# Mutating a nanobody against an Eisenbergiella carrier domain

The target is a carrier domain-containing protein from Eisenbergiella.

Target sequence: MMEKNIEKKVFNIFNKFVSGDRLDLLWNKERDSCLTSEIWGFSALDMLVLYFEIEKEFNIKAESYMVLEYGFSTVNKILRILQGGEVKG

Starting nanobody, numbered sequentially along the chain: QVQLVESGGGVVQTGDSLMLSCTVSGHTGRVAAAGWFRQTPRKQREFVAAISESGDSTIYGNSVKGRFTVSRDNAKNMVYLRMNSLKPEDTAVYFCAVLVETEDEYGRLRYYDYWGQGTQVTVSS

All structures and binding effects described here are computed, not measured.

## 1. What does Tyr106Ser do in CDR3?

It is predicted to improve binding and becomes the reference, the best design so far. Neither side chain steadily touches the target. Elsewhere, binder Arg110 gains packing on target Val18 but loses its hydrogen bond to Asn15, and binder Arg30 loses its salt bridge to target Glu53. These shifts do not clearly explain the gain.

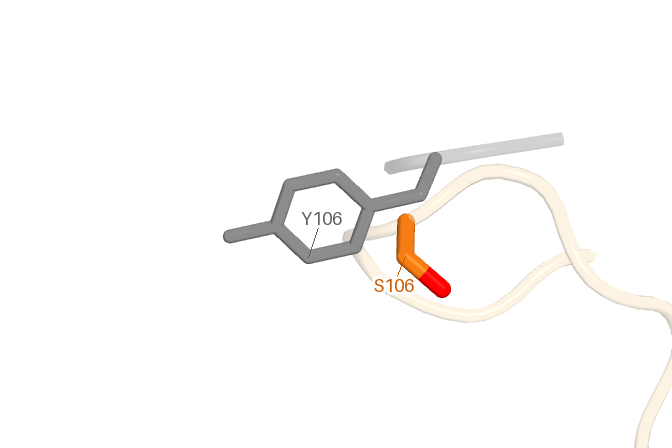
Tyr106Ser with no target residue in range; close-ups show old side chains gray, new ones orange and target residues blue. Dashes in these pictures mark polar contacts in a single prediction; the text goes by what most predictions agree on, which may be fewer bonds.

## 2. How does Leu109Ile compare?

It comes out behind in the prediction and is dropped. This CDR3 leucine only grazes target Asn15 and Lys16, and isoleucine grazes just Lys16. Neighboring binder Arg110 stops packing on Lys16 and Val18, so the cost may be indirect.

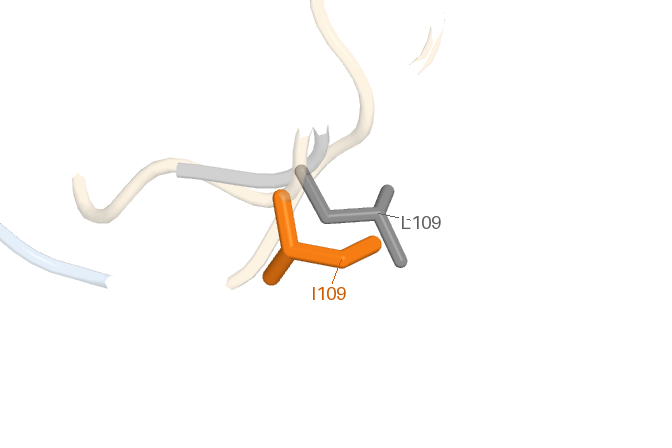
Leu109Ile, with no target residue near enough to draw.

## 3. What follows from Ala33Val/Thr102Val?

The pair is expected to help and joins the reference. In CDR1, Ala33 rests on target Phe52, whereas valine also reaches Leu48 and Val49, plausibly filling out this hydrophobic helical surface. Position 102 makes no steady contact either way. Binder Tyr60 gains a backbone hydrogen bond with target Tyr65, while binder Glu101 loses its salt bridge to Lys16. Neither mutation can be credited alone.

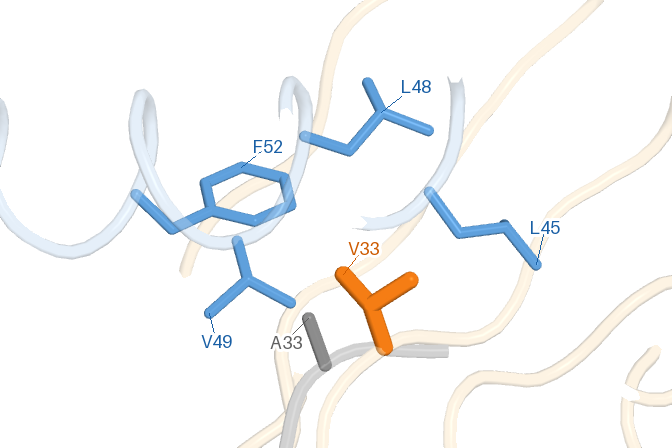
Ala33Val beside target Leu45, Leu48, Val49 and Phe52.

## 4. How does Ala97Asp/Asp113Tyr fare?

It is predicted to impair binding severely, with no reliable pose, and is discarded. In the reference, both CDR3 residues pack on target Leu45, and Asp113 hydrogen-bonds to target Ser43. Burying a new charge against leucine could be costly, though the tyrosine may contribute too.

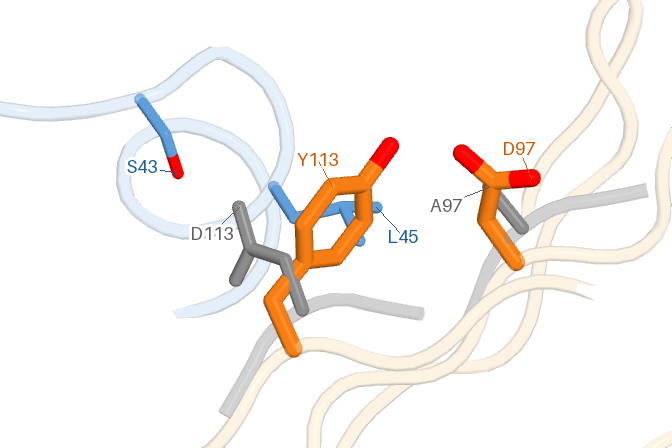
Ala97Asp/Asp113Tyr near target Ser43 and Leu45.

## 5. What happens with Ile59Gln in CDR2?

The predicted effect is strongly negative, so isoleucine stays. It packs on target Tyr51, Ser64, Tyr65 and Leu68. Glutamine keeps some packing and hydrogen-bonds to the backbone of target Ala62 and Tyr65, but binder Tyr60 loses its own bond with Tyr65. New polar contacts seem a poor exchange for a fitted nonpolar side chain.

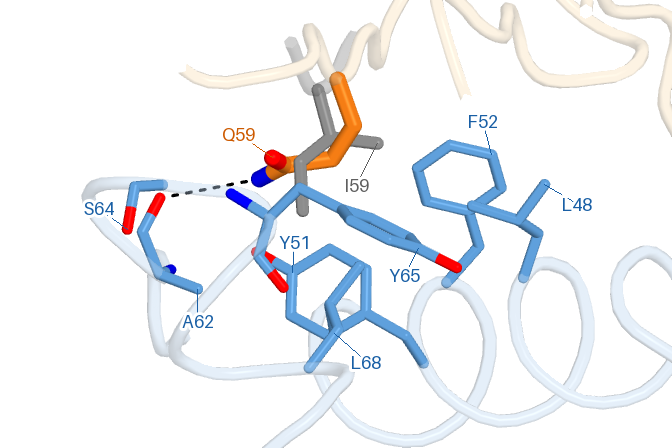
Ile59Gln among target Tyr51, Phe52, Ala62, Ser64, Tyr65 and Leu68.

## 6. And Tyr111Ser/Asp113Leu in CDR3?

This pair is expected to hurt badly and is not kept; its placement on the target is uncertain. Serine lacks the ring that Tyr111 lays on target Lys16 and Phe17, and leucine cannot replace Asp113's hydrogen bond to target Ser43. Either loss could matter.

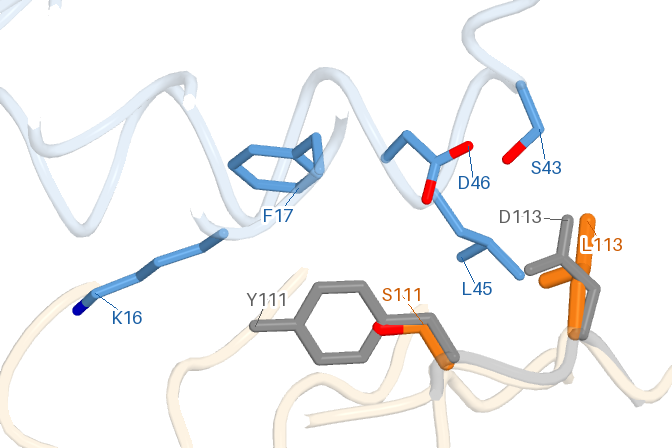
Tyr111Ser/Asp113Leu laid onto the earlier pose, near target Lys16, Phe17, Ser43, Leu45 and Asp46.

## 7. Where does Val33Ala/Ile51Tyr lead?

It falls far behind in the prediction, leaving the reference unchanged. Alanine gives up valine's packing on target Leu48, Val49 and Phe52, merely brushing Val49. Binder position 51, in CDR2, hardly reaches Phe52 with either residue, and binder Trp115 loses contact with target Leu45. This supports a role for Val33, although the added tyrosine could also disturb the fit.

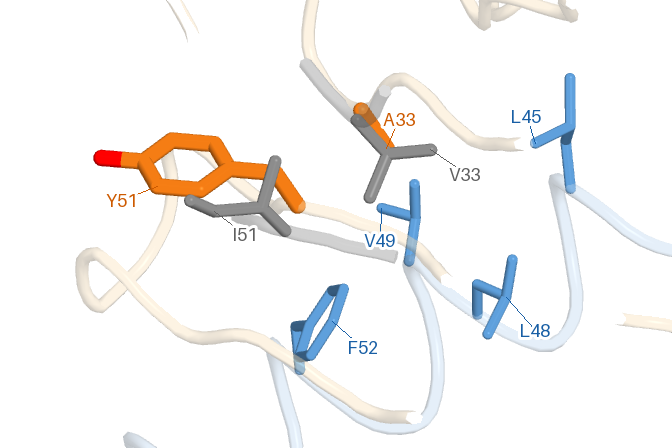
Val33Ala/Ile51Tyr by target Leu45, Leu48, Val49 and Phe52.

## 8. What difference does Arg108Ala make?

Predicted binding is about the same, and arginine is retained. This CDR3 side chain only skims target Ser19, and alanine makes no steady contact, so there was apparently little to lose.

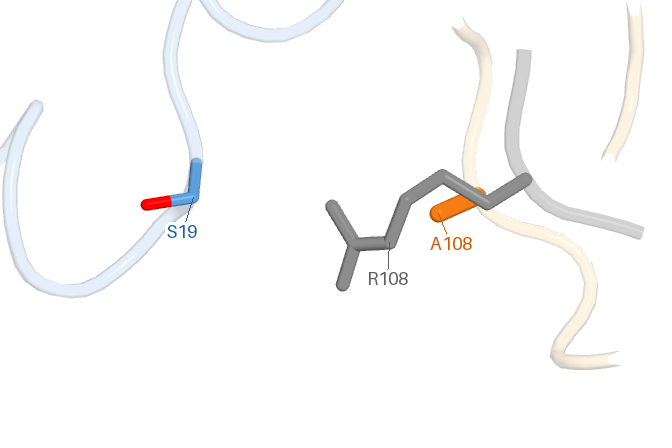
Arg108Ala near target Ser19.

## 9. What is the effect of Ser57Phe/Tyr111Leu?

The variant is predicted to bind much more weakly and is set aside. In CDR2, phenylalanine packs on target Phe52 and Lys56 but cannot make serine's hydrogen bond to Glu55. Leu111 keeps target Phe17 but loses Lys16, and binder Tyr60's backbone bond disappears. Both mutations remove a hydroxyl and a contact, so either may be responsible.

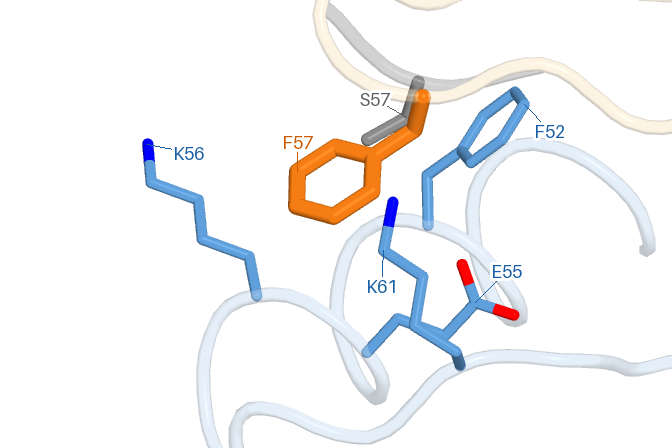
Ser57Phe beside target Phe52, Glu55, Lys56 and Lys61.

## 10. How does Ser52Asn/Val100Ile turn out?

It comes out ahead in the prediction, and both mutations enter the reference. Binder Asn52, in CDR2, packs on target Phe52 just as serine does, while CDR3 position 100 has no steady contact before or after. The contacts leave the gain unexplained.

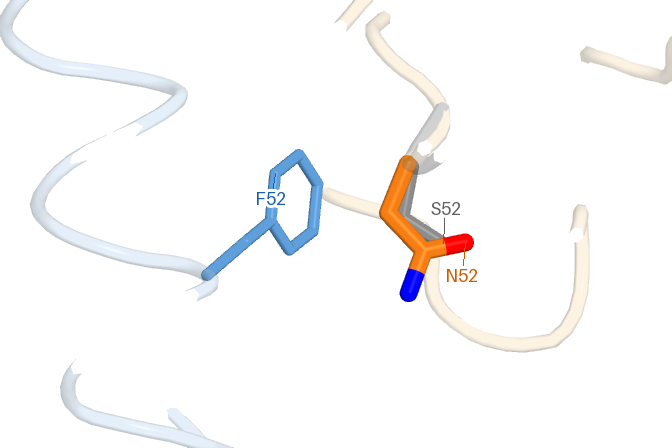
Binder Ser52Asn against target Phe52.

## 11. What comes of Ser57Tyr/Leu109Gln?

It is expected to hurt greatly, yields no dependable pose and is dropped. In the reference, Ser57 packs on target Phe52 and hydrogen-bonds to Glu55 and Lys61, whereas Leu109 scarcely meets the target. Both variants with a ring at 57 suggest that a small polar residue fits better, though each carries another mutation.

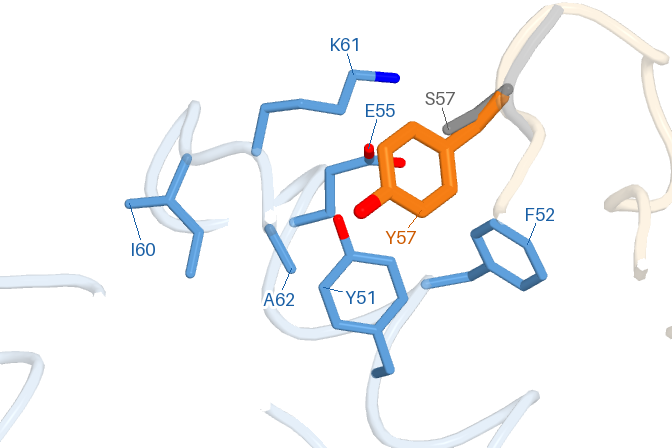
Ser57Tyr laid onto the earlier pose, near target Tyr51, Phe52, Glu55 and Lys61.

## 12. What about Ile100Val/Val102Glu?

The predicted effect is negative, so Ile100 and Val102 remain. Neither CDR3 position steadily contacts the target in either design. A change in loop shape or charge is possible, but the contacts offer no answer.

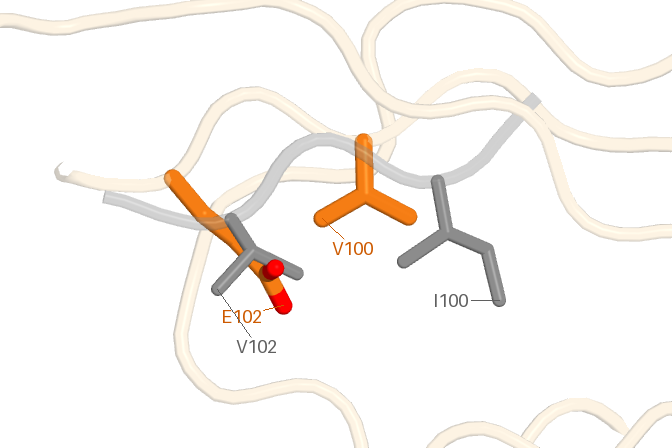
Ile100Val/Val102Glu, with no target residue close enough to show.

## 13. How does the binder respond to Asn52Phe?

It is predicted to bind far more weakly, and asparagine stays. The new ring still packs on target Phe52, but binder Val33 loses that contact, Ser57 loses its bond to target Glu55, and Ile59 leaves target Ser64. CDR3 gains contacts with target Lys16 and Val49, evidently too little to compensate. The bulkier residue probably displaces its neighbors.

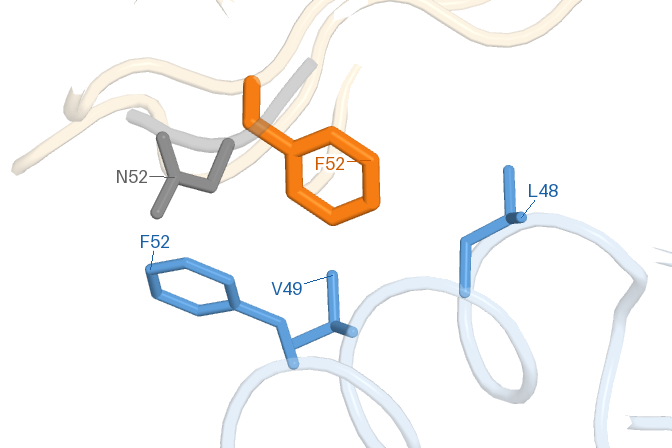
Binder Asn52Phe near target Leu48, Val49 and Phe52.

## 14. What does Val98Ile/Arg108Tyr bring to CDR3?

The prediction is essentially unchanged, and the reference stands. Position 98 only brushes target Leu45 with either residue. Arg108 hydrogen-bonds to target Ser19 in the current reference, and tyrosine packs there instead. Together with the alanine trial, this suggests that position 108 is tolerant.

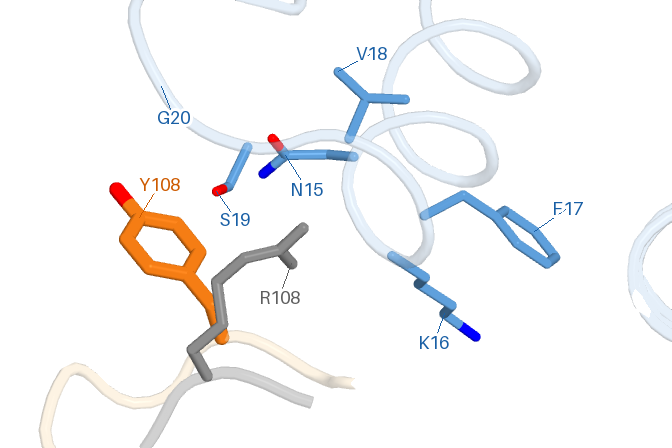
Arg108Tyr beside the target stretch from Asn15 to Gly20, including Ser19.

## 15. How does Ala50Tyr/Leu109Glu perform?

The pair is predicted to impair binding sharply and is discarded, with no trustworthy pose to inspect. Ala50, in CDR2, sits against target Leu48, where tyrosine may not fit. Glutamate adds a charge at a position that only grazes target Lys16. Their effects cannot be separated.

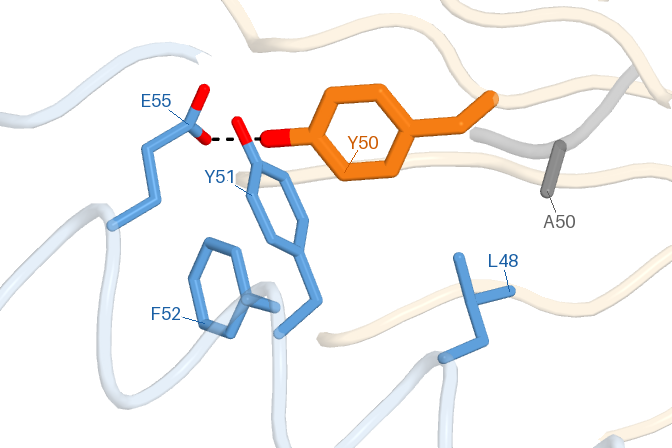
Ala50Tyr near target Leu48, Tyr51, Phe52 and Glu55.

## 16. What results from Leu99Asn/Leu109Ile?

This variant is predicted to bind more tightly and becomes the reference. In CDR3, Leu99 packs on target Leu45, Asp46 and Val49; asparagine keeps Val49 and hydrogen-bonds to Asp46. Binder Tyr111 also gains Val49, although binder Glu101 now lies near the like-charged target Glu53. Ile109 still only grazes Lys16 and was unfavorable alone earlier, so the amide pairing with an acid is the likelier, though unproven, cause.

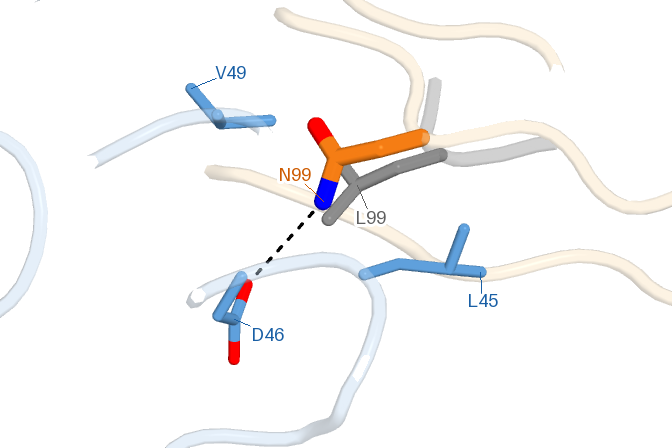
Leu99Asn beside target Leu45, Asp46 and Val49.

## 17. How does Ile59His/Ile109Leu measure up?

It lands far behind in the prediction and is not carried forward. Histidine hydrogen-bonds to the backbone of target Tyr65 and packs on Ala62, but loses Leu68, and binder Tyr60's backbone bond goes again. Leu109 has no steady contact. The resemblance to Ile59Gln points toward position 59.

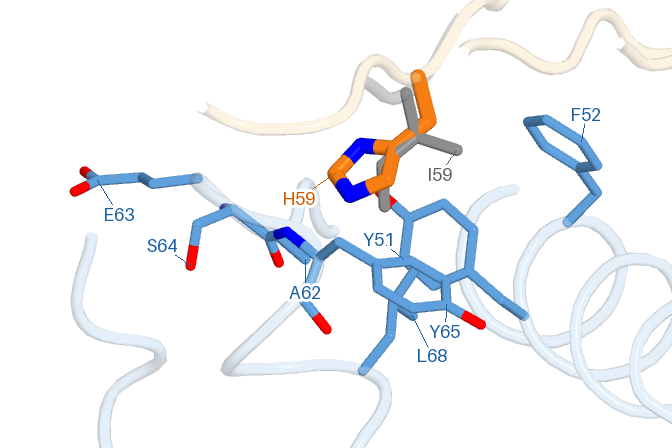
Ile59His among target Tyr51, Ala62, Ser64, Tyr65 and Leu68.

## 18. What changes with Tyr111Ile/Asp113Tyr?

The pair is expected to hurt, so the reference holds. Ile111 keeps target Lys16 and Phe17 but loses Val49. Tyr113 packs on target Leu45, Asp46 and Val49 and replaces an unfavorable acid pairing with a hydrogen bond to Asp46. However, the bond to target Ser43 goes, as do binder Asn99's bond to Asp46 and some packing by binder Val33 and Ser57. The new contacts may simply displace useful ones.

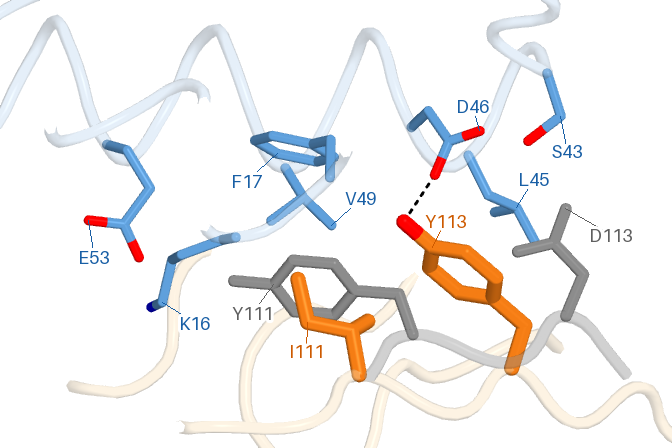
Tyr111Ile/Asp113Tyr near target Lys16, Phe17, Ser43, Leu45, Asp46 and Val49.

## The best design and what the target favors

The best design comes from trial 16 and carries Ala33Val/Ser52Asn/Leu99Asn/Val100Ile/Thr102Val/Tyr106Ser/Leu109Ile. It is predicted to bind far more tightly than the start, with a confidently modelled interface.

Final sequence: QVQLVESGGGVVQTGDSLMLSCTVSGHTGRVAVAGWFRQTPRKQREFVAAINESGDSTIYGNSVKGRFTVSRDNAKNMVYLRMNSLKPEDTAVYFCAVNIEVEDESGRIRYYDYWGQGTQVTVSS

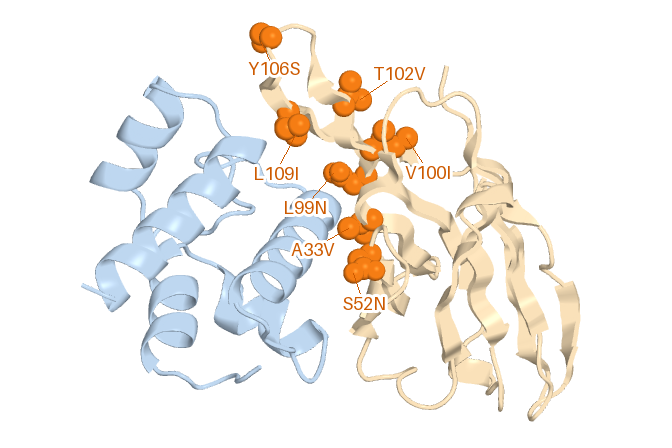
The final complex, with the target pale blue, the binder pale orange and mutated side chains as orange spheres.

The predictions favor compact side chains on the target's hydrophobic patch of Leu45, Leu48, Val49 and Phe52: binder Val33, Ala50, Asn52 and Ala97, flanked by framework Phe47 and Trp115. Against target Tyr65 and Leu68 they favor nonpolar Ile59, with binder Tyr60's backbone bond intact.

Around the rim, they favor small polar partners: binder Ser57 for target Glu55 and Lys61, Asn99 for Asp46, and Asp113 for Ser43. Binder Tyr111 covers target Lys16, Phe17 and Val49, while position 108 appears tolerant.

They most directly disfavor phenylalanine at binder position 52 and glutamine at 59. Paired mutations also caution against rings at 50 or 57, a charge at 97, histidine at 59, and shrinking Val33 or Tyr111. An added hydrogen bond or a larger side chain seems worthwhile only when the neighboring contacts survive.